The target was an HD family phosphohydrolase from Clostridiaceae, or possibly one domain of it. The site lay in its largely helical N-terminal region, where hydrophobic side chains are interspersed with lysines and arginines.

Target sequence: MPLKLESKVNFMLYRIKQFFRGIFVCVPPESGILIKRYLNKKEYDLFMKLPPYERAHALNTAFTVQGFGDIDNKEIIVKAALLHDIGKVGSGIGIFGKSILVLTDKFFPDFSHKLSQKIDMFKIYYKHPEIGAKLLESIGTDKKVILLVENHHSNKYIKGIEYLKKADSLN

Starting minibinder, 85 residues: MFNNEEDREFLKDAMKLQIEKAIEEYKEELKEEGLEGNIEERVKEFRRLVLKEMRKVLREELKNNPEALEFIDKEFDKELEKVDQ

The two are predicted to dock like this:
């Protein structure tokens, strides 16, 4: 097999493996209890419109925050974790596209940001905190939660955001 | 997760979709590299490779869910048998 073709085959295999690994994010059996505790009906309806992979990620992020020790406003941060990717509702980003976005941003950040201006998939990846904040505002979600969701990829300090960012990175 | 028939059918459908997408992408790469000789045999070998690698990942992720593992293993057996025929 020529080296060019072998390299392309290896990248195809990598993308497929990441697709399936992303599906299998294990969630604790208490997921239903957590959702009922923190989300009202309107928030629940939005949450359930997320693709299953995105719901599992949100749940694991929230459980990770819940597992941190004593932190101020823990319940606000847990709720923000459940809703932090809500801006991806109705997006065309599948788990396969997310794997490509994460790898491109990790290894080629300048190129990834240029693509975000031209390709809807990359634009949604960088814009979903703002989109999510607008969705949550439209249904009356607590402003402290909205600020955390809006800024979870920014450098702006919001009280407690360091815990949301840590939990997000671990999941 | 994957404790019901709907989740298992999703996994089966995702497996088949990913295989067919990969095959079409591989065919396009063969054309771009000028390697269209023996395209049928090259695609057959690639399909076998993809199935084996997907199976490794799914076995690891399902090791604690034997009912789902048995279901998906049977689907991989069917697809690998088609390749070997």

Every structure and binding outcome described here came from computational prediction, and none was measured. A script chose the swaps, always in the binder, and each round applied them to the current lead, the best design up to that point.

Round 1 tried Y26R/E29P/L30F in helix 1 with M54E in helix 2. The starting design had no reliable placement on the target, so the old residues had no assignable contacts. The variant scored below the start and could not be placed either. Proline may have disturbed helix 1, but its effect was not isolated.

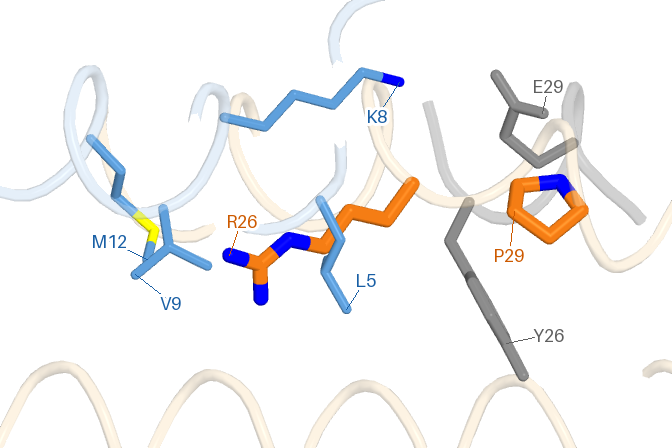
Y26R/E29P near target L5, K8, V9 and M12, with old side chains in gray, new ones in orange and target residues in blue. Throughout, dashed lines are the polar contacts of just the one model drawn; some don't hold up in repeat predictions, and the text doesn't count them.

Round 2 made F10A/E33Q/E53L/L62M, two swaps in each of the first two helices, again at positions without known partners. The set was predicted to impair binding. No dependable complex emerged to show why.

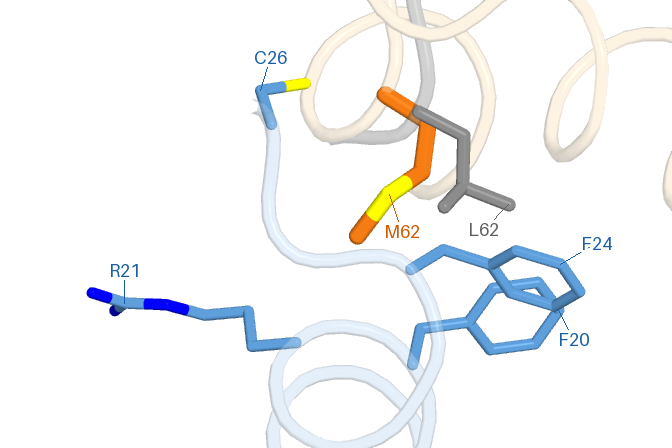
L62M with target F20, R21, F24 and C26.

In round 3, L11F/A22W/E25W/E29W placed four aromatic side chains along helix 1, whose contacts were still undefined. Predicted binding was reduced, and the binder's position stayed uncertain. Aromatic bulk alone was apparently not enough to create an interface.

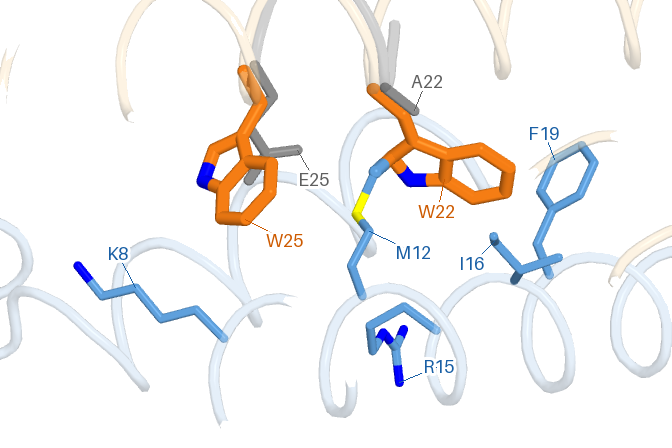
A22W/E25W with target K8, M12, R15, I16 and F19.

Round 4 tested F2L/E25Y, removing a ring from the N-terminal loop and adding one to helix 1. Neither old residue had an established contact. This variant scored below the starting design, with no trustworthy pose to explain the result.

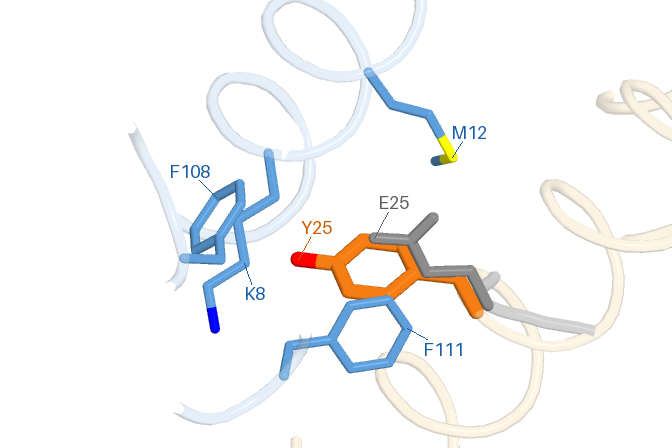
E25Y with target K8, M12, F108 and F111.

Round 5 changed the same loop and helix of the unplaced starting design with F2I/Q18H/I19L/E29L. Predicted binding was essentially unchanged, so the start remained the current lead. The variant did adopt a pose, with I2 against target F96, H18 against target F19 and F108, and L29 beside target L5 and K8, while L19 found no lasting partner. These contacts brought no clear advantage.

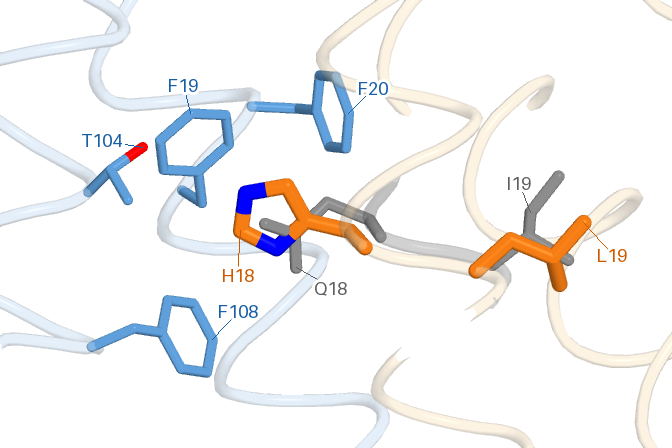
Q18H/I19L with target F19, F20, T104 and F108.

Round 6 applied F10R/L11M/E25F/E29K to helix 1, where the original residues still had no defined neighbors on the target. The swaps were expected to reduce affinity and gave no credible pose. Added positive charge may have been a poor match for a region already rich in basic residues.

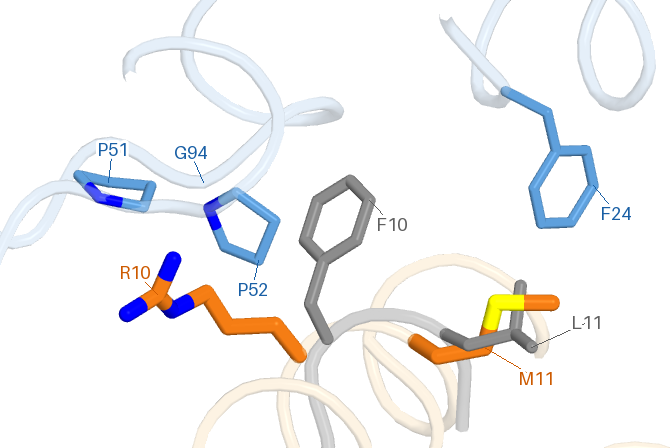
F10R/L11M with target F24, P51, P52 and G94.

Round 7 paired A14D in helix 1 with E61M in helix 2, neither position having a known contact. The pair was predicted to improve binding, and the variant became the current lead. The binder now had a defined pose, in which D14 lay against target F19 and M48 and formed a salt bridge with target R55, while M61 rested on target F20, R21 and F24. A charge pair and a flexible hydrophobic side chain plausibly anchored the two helices, though their contributions could not be separated.

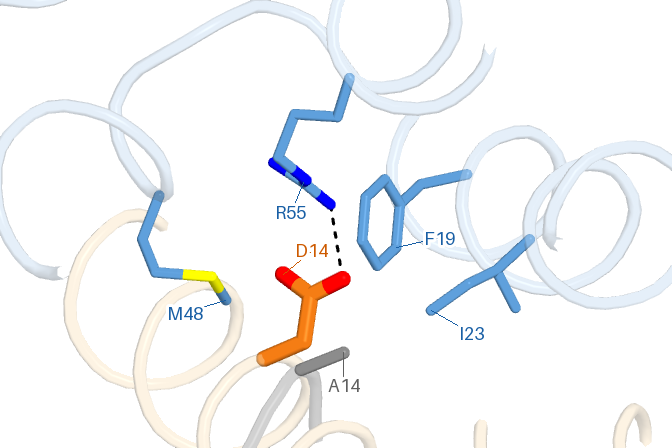
A14D with target F19, I23, M48 and R55.

Round 8 introduced E6F/D7N/E29L/V50A. In helix 1, E6 had touched target G32 and I33, D7 had hydrogen-bonded to the backbone of target E30, S31 and G32, and E29 had met target M12 and formed a salt bridge with target K8. V50 in helix 2 had contacted target I16. The variant scored far below the current lead and lost its defined pose. Giving up a salt bridge while shrinking a hydrophobic contact may have contributed.

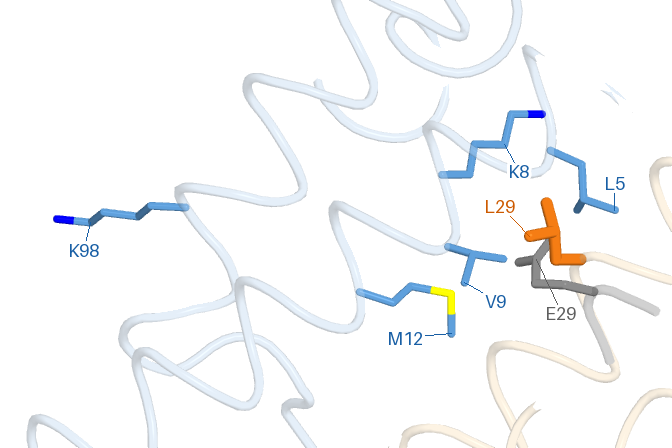
E29L with target L5, K8, V9 and M12.

Round 9 made N4Q/F10L/Q18K/L30F in the N-terminal loop and helix 1. N4 had leaned on target I33, F10 on target I35 and M48, and Q18 on target F19, while L30 had only grazed target L5. Predicted binding was sharply reduced, and the binder could no longer be placed reliably. Leucine may have filled less of the space held by the F10 ring, and lysine may have been unwelcome on this basic surface.

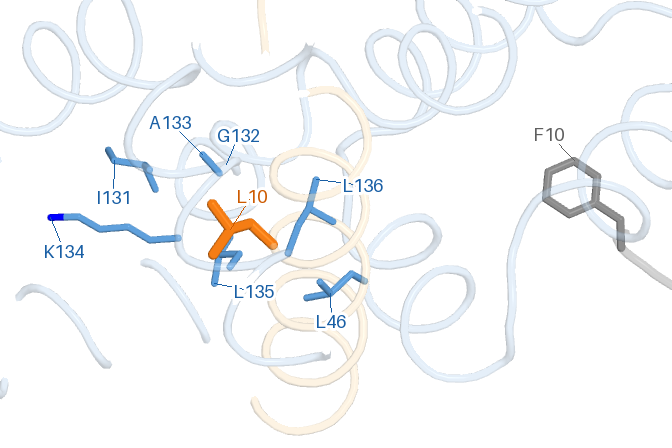
F10L with target L46, I131, K134 and L135.

Round 10 tried F46W/L62N in helix 2, where F46 had sat against target V9 and M12, and L62 against target F24. The variant scored about level with the current lead and was not kept. W46 reached target L13 as well, whereas N62 hardly met target F24. Elsewhere, binder F10 and Q18 picked up target S31 and F20 respectively, binder E60 formed a salt bridge with target R21, and binder E29 left target M12. The gains and losses may have cancelled.

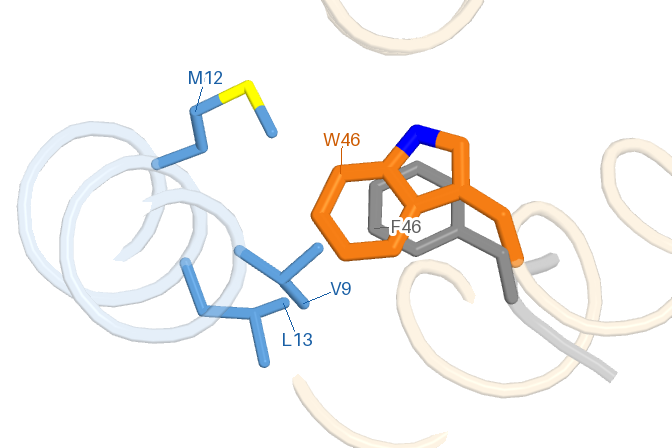
F46W with target V9, M12 and L13.

The swaps in round 11 were F2I/E24L/E29R/L35S. The binder's loop residues F2 and L35 had touched target F24 and P2 respectively. In helix 1, E29 had paired with target K8, and E24 had no persistent contact. The set was predicted to impair binding severely and left no reliable pose. Arginine facing target K8 would turn attraction into repulsion, a possible cause alongside the smaller loop side chains.

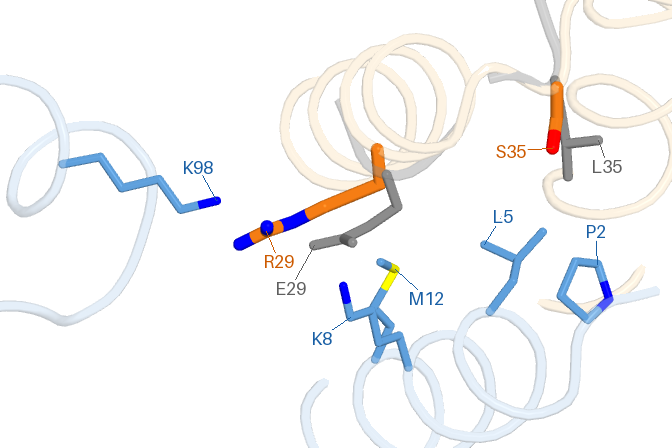
E29R/L35S with target P2, L5, K8 and M12.

Round 12 converted two helix 1 acids to amides with D7N/D14N. D7 had bonded to the target backbone from E30 to G32, and D14 had held the salt bridge to target R55. Expected affinity fell steeply, and the pose became uncertain. Asparagine can still make hydrogen bonds but cannot form a salt bridge, so D14N seemed the likelier cause, although it was not tested alone.

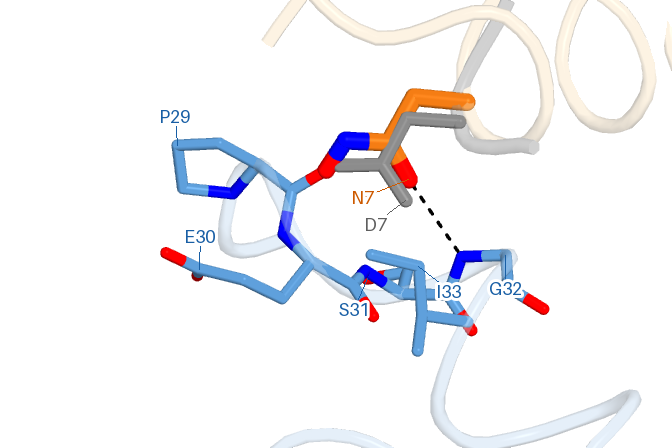
D7N with target P29, E30, S31, G32 and I33.

Round 13 combined E24F, at a helix 1 position with no regular partner, with V50A/E53A/V57F in helix 2. V50 had contacted target I16, E53 had touched target L13 and formed a salt bridge with target K17, and V57 had lain along target K17 and R21. The result scored far below the current lead, without a dependable pose. The two alanines may have stripped too much packing and charge pairing from helix 2.

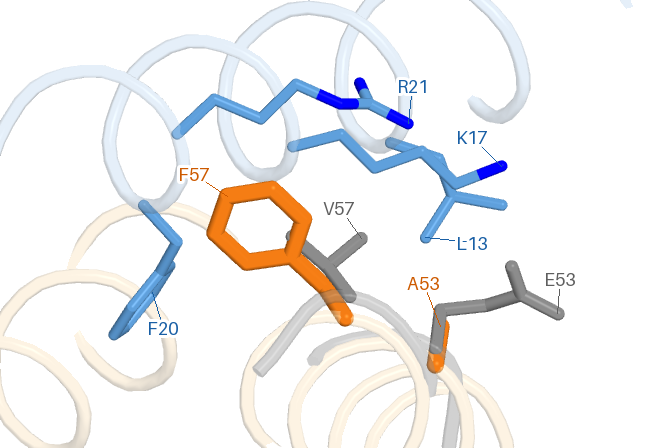
E53A/V57F with target L13, K17, F20 and R21.

In round 14, D7L/E29A replaced the helix 1 residues that had bonded to the backbone of target E30 to G32 and paired with target K8. Predicted binding was greatly reduced, and no clear placement remained. Neither new side chain can make those polar interactions, so the helix probably lost a tether near each end.

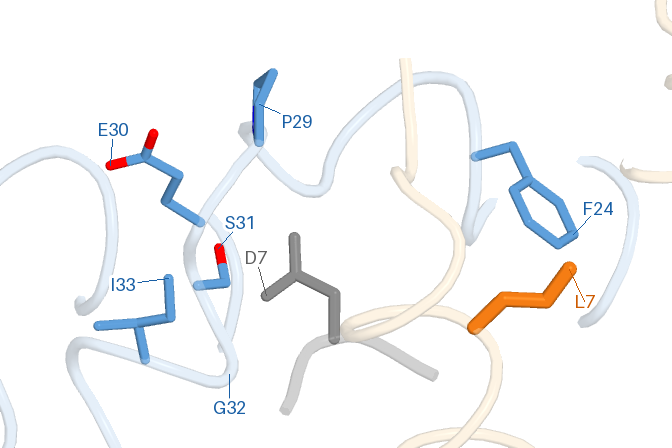
D7L with target F24 and P29 through I33.

Round 15 tested M1S/F2W/L17Q/V57F. In the N-terminal loop, M1 had touched target V27 and F2 target F24. L17 in helix 1 had met target M48, and V57 in helix 2 target K17 and R21. The set was expected to enhance affinity greatly, and it was carried forward as the current lead. W2 and F57 kept their predecessors' partners, while S1 and Q17 only brushed target P29 and M48 respectively. Binder D14 and Q18 gained target F20, and Q18 also reached target I16, although binder N4 lost target I33 and binder D7 lost target E30 and S31. Larger rings may have better covered the target's phenylalanine and the aliphatic stems of its basic residues, but no single swap could be credited.

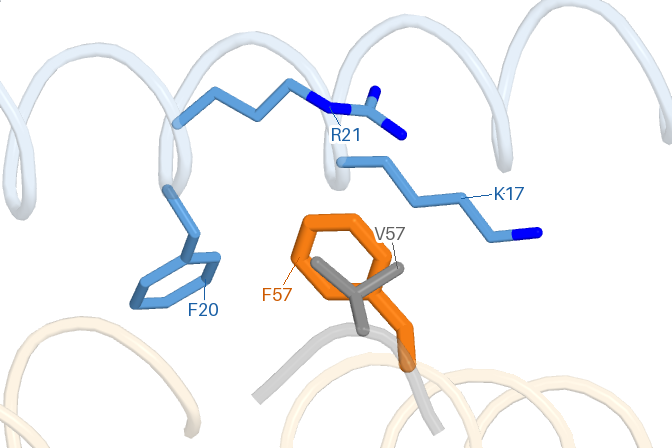
V57F with target K17, F20 and R21.

Round 16 made D7G/M15I/I23V in helix 1 and K56E in helix 2. D7 had retained a hydrogen bond to the backbone of target G32, and M15 had rested on target F20, while the other two had no stable contacts. The variant scored far below the current lead and could not be positioned with confidence. Glycine removes the hydrogen-bonding side chain and tends to loosen helices, which may account for part of the drop.

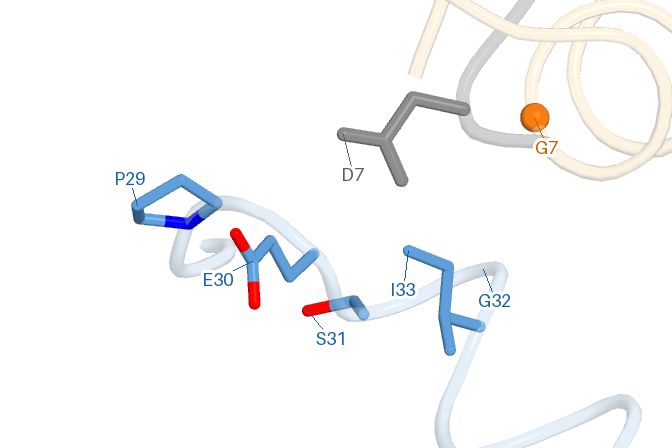
D7G with target P29, E30, S31, G32 and I33.

Round 17 applied R8Q/K56E to residues in helices 1 and 2 that had made no consistent contact with the target. The pair was predicted to impair binding heavily. The new residues found no steady partners either. Binder N4 and D7 recovered their earlier contacts, but binder L11 and D14 lost target F20, and binder Q18 lost target I16. Direct contacts did not explain the outcome, though altered charge may have shifted helix 1 indirectly.

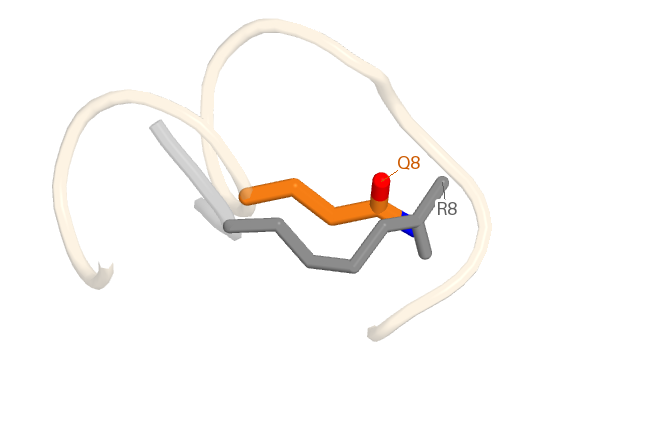
R8Q, with no target residue near enough to be drawn.

Round 18 tried D7N/M15I/R55H/A68L. D7 had bonded to the backbone of target G32 and M15 had touched target F20, while the binder's own R55 in helix 2 and A68 in helix 3 had no lasting contacts. Predicted binding was improved, making this the current lead. N7 hydrogen-bonded to the backbone of both P29 and G32 of the target, I15 stayed on target F20, and H55 and L68 remained unengaged. Binder W2, E6 and M61 gained contact with target V27, K36 and R21 respectively, while binder L58 lost target F24. An amide can both donate and accept hydrogen bonds, which may have suited this stretch of backbone. D7N and M15I had each appeared in lower-scoring sets, a reminder that a group's result need not hold for each member.

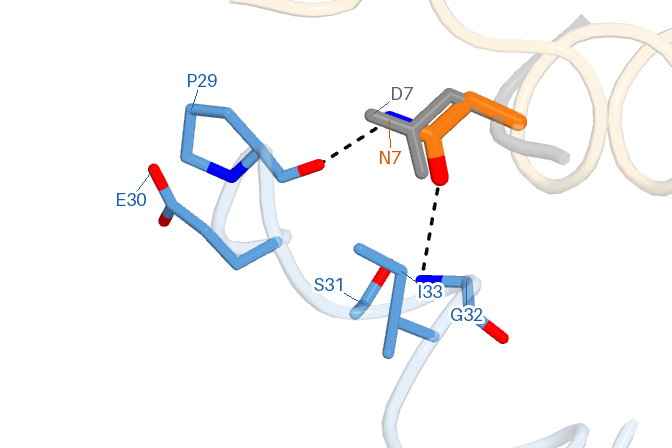
D7N beside the target segment from P29 to I33.

The round 18 design was the best overall. It carried M1S/F2W/D7N/A14D/M15I/L17Q/R55H/V57F/E61M/A68L, scored far above the start and had a confidently predicted interface.

Final sequence: SWNNEENREFLKDDIKQQIEKAIEEYKEELKEEGLEGNIEERVKEFRRLVLKEMHKFLREMLKNNPELLEFIDKEFDKELEKVDQ

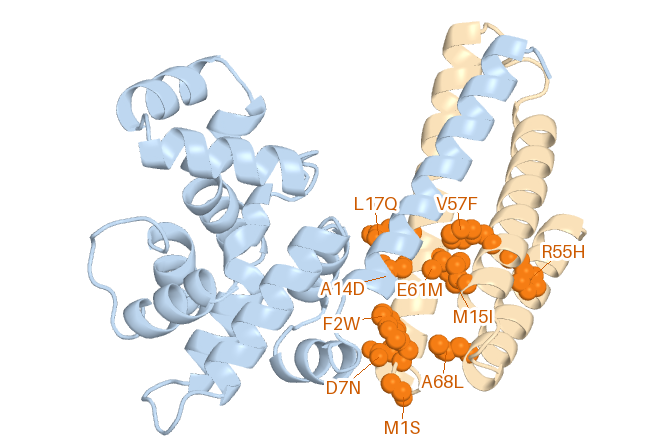
The whole final complex, with the target in pale blue, the binder in pale orange and side chains that differ from the start as orange spheres.

The predictions favored a binder that covered the target's hydrophobic strip of I16, F19, F20 and F24. Binder L11, I15, M54, L58, M61 and L62 supplied aliphatic side chains there, with neutral Q18 alongside. Aromatic residues flanked them: W2 on target I23, F24, V27 and P29, F10 on target I35, Y44 and M48, F57 along target K17 and R21, and Y26 and F46 around target V9.

Around that core, the favored design placed acids opposite the target's basic residues, pairing binder D14, E25, E29 and E33 with target R55, R15, K8 and K4 respectively. Binder position 7 suited a short hydrogen-bonding side chain, asparagine or aspartate, facing the backbone near target G32.

Because swaps always came in groups, the cautions are inferences. The predictions disfavored sets that removed the acid at binder position 14 or 29 once the pose had formed, put leucine or glycine at 7, took the ring from 10, or trimmed 50 and 53 to alanine. Both sets containing K56E also fared badly, so even charge changes away from the interface called for care.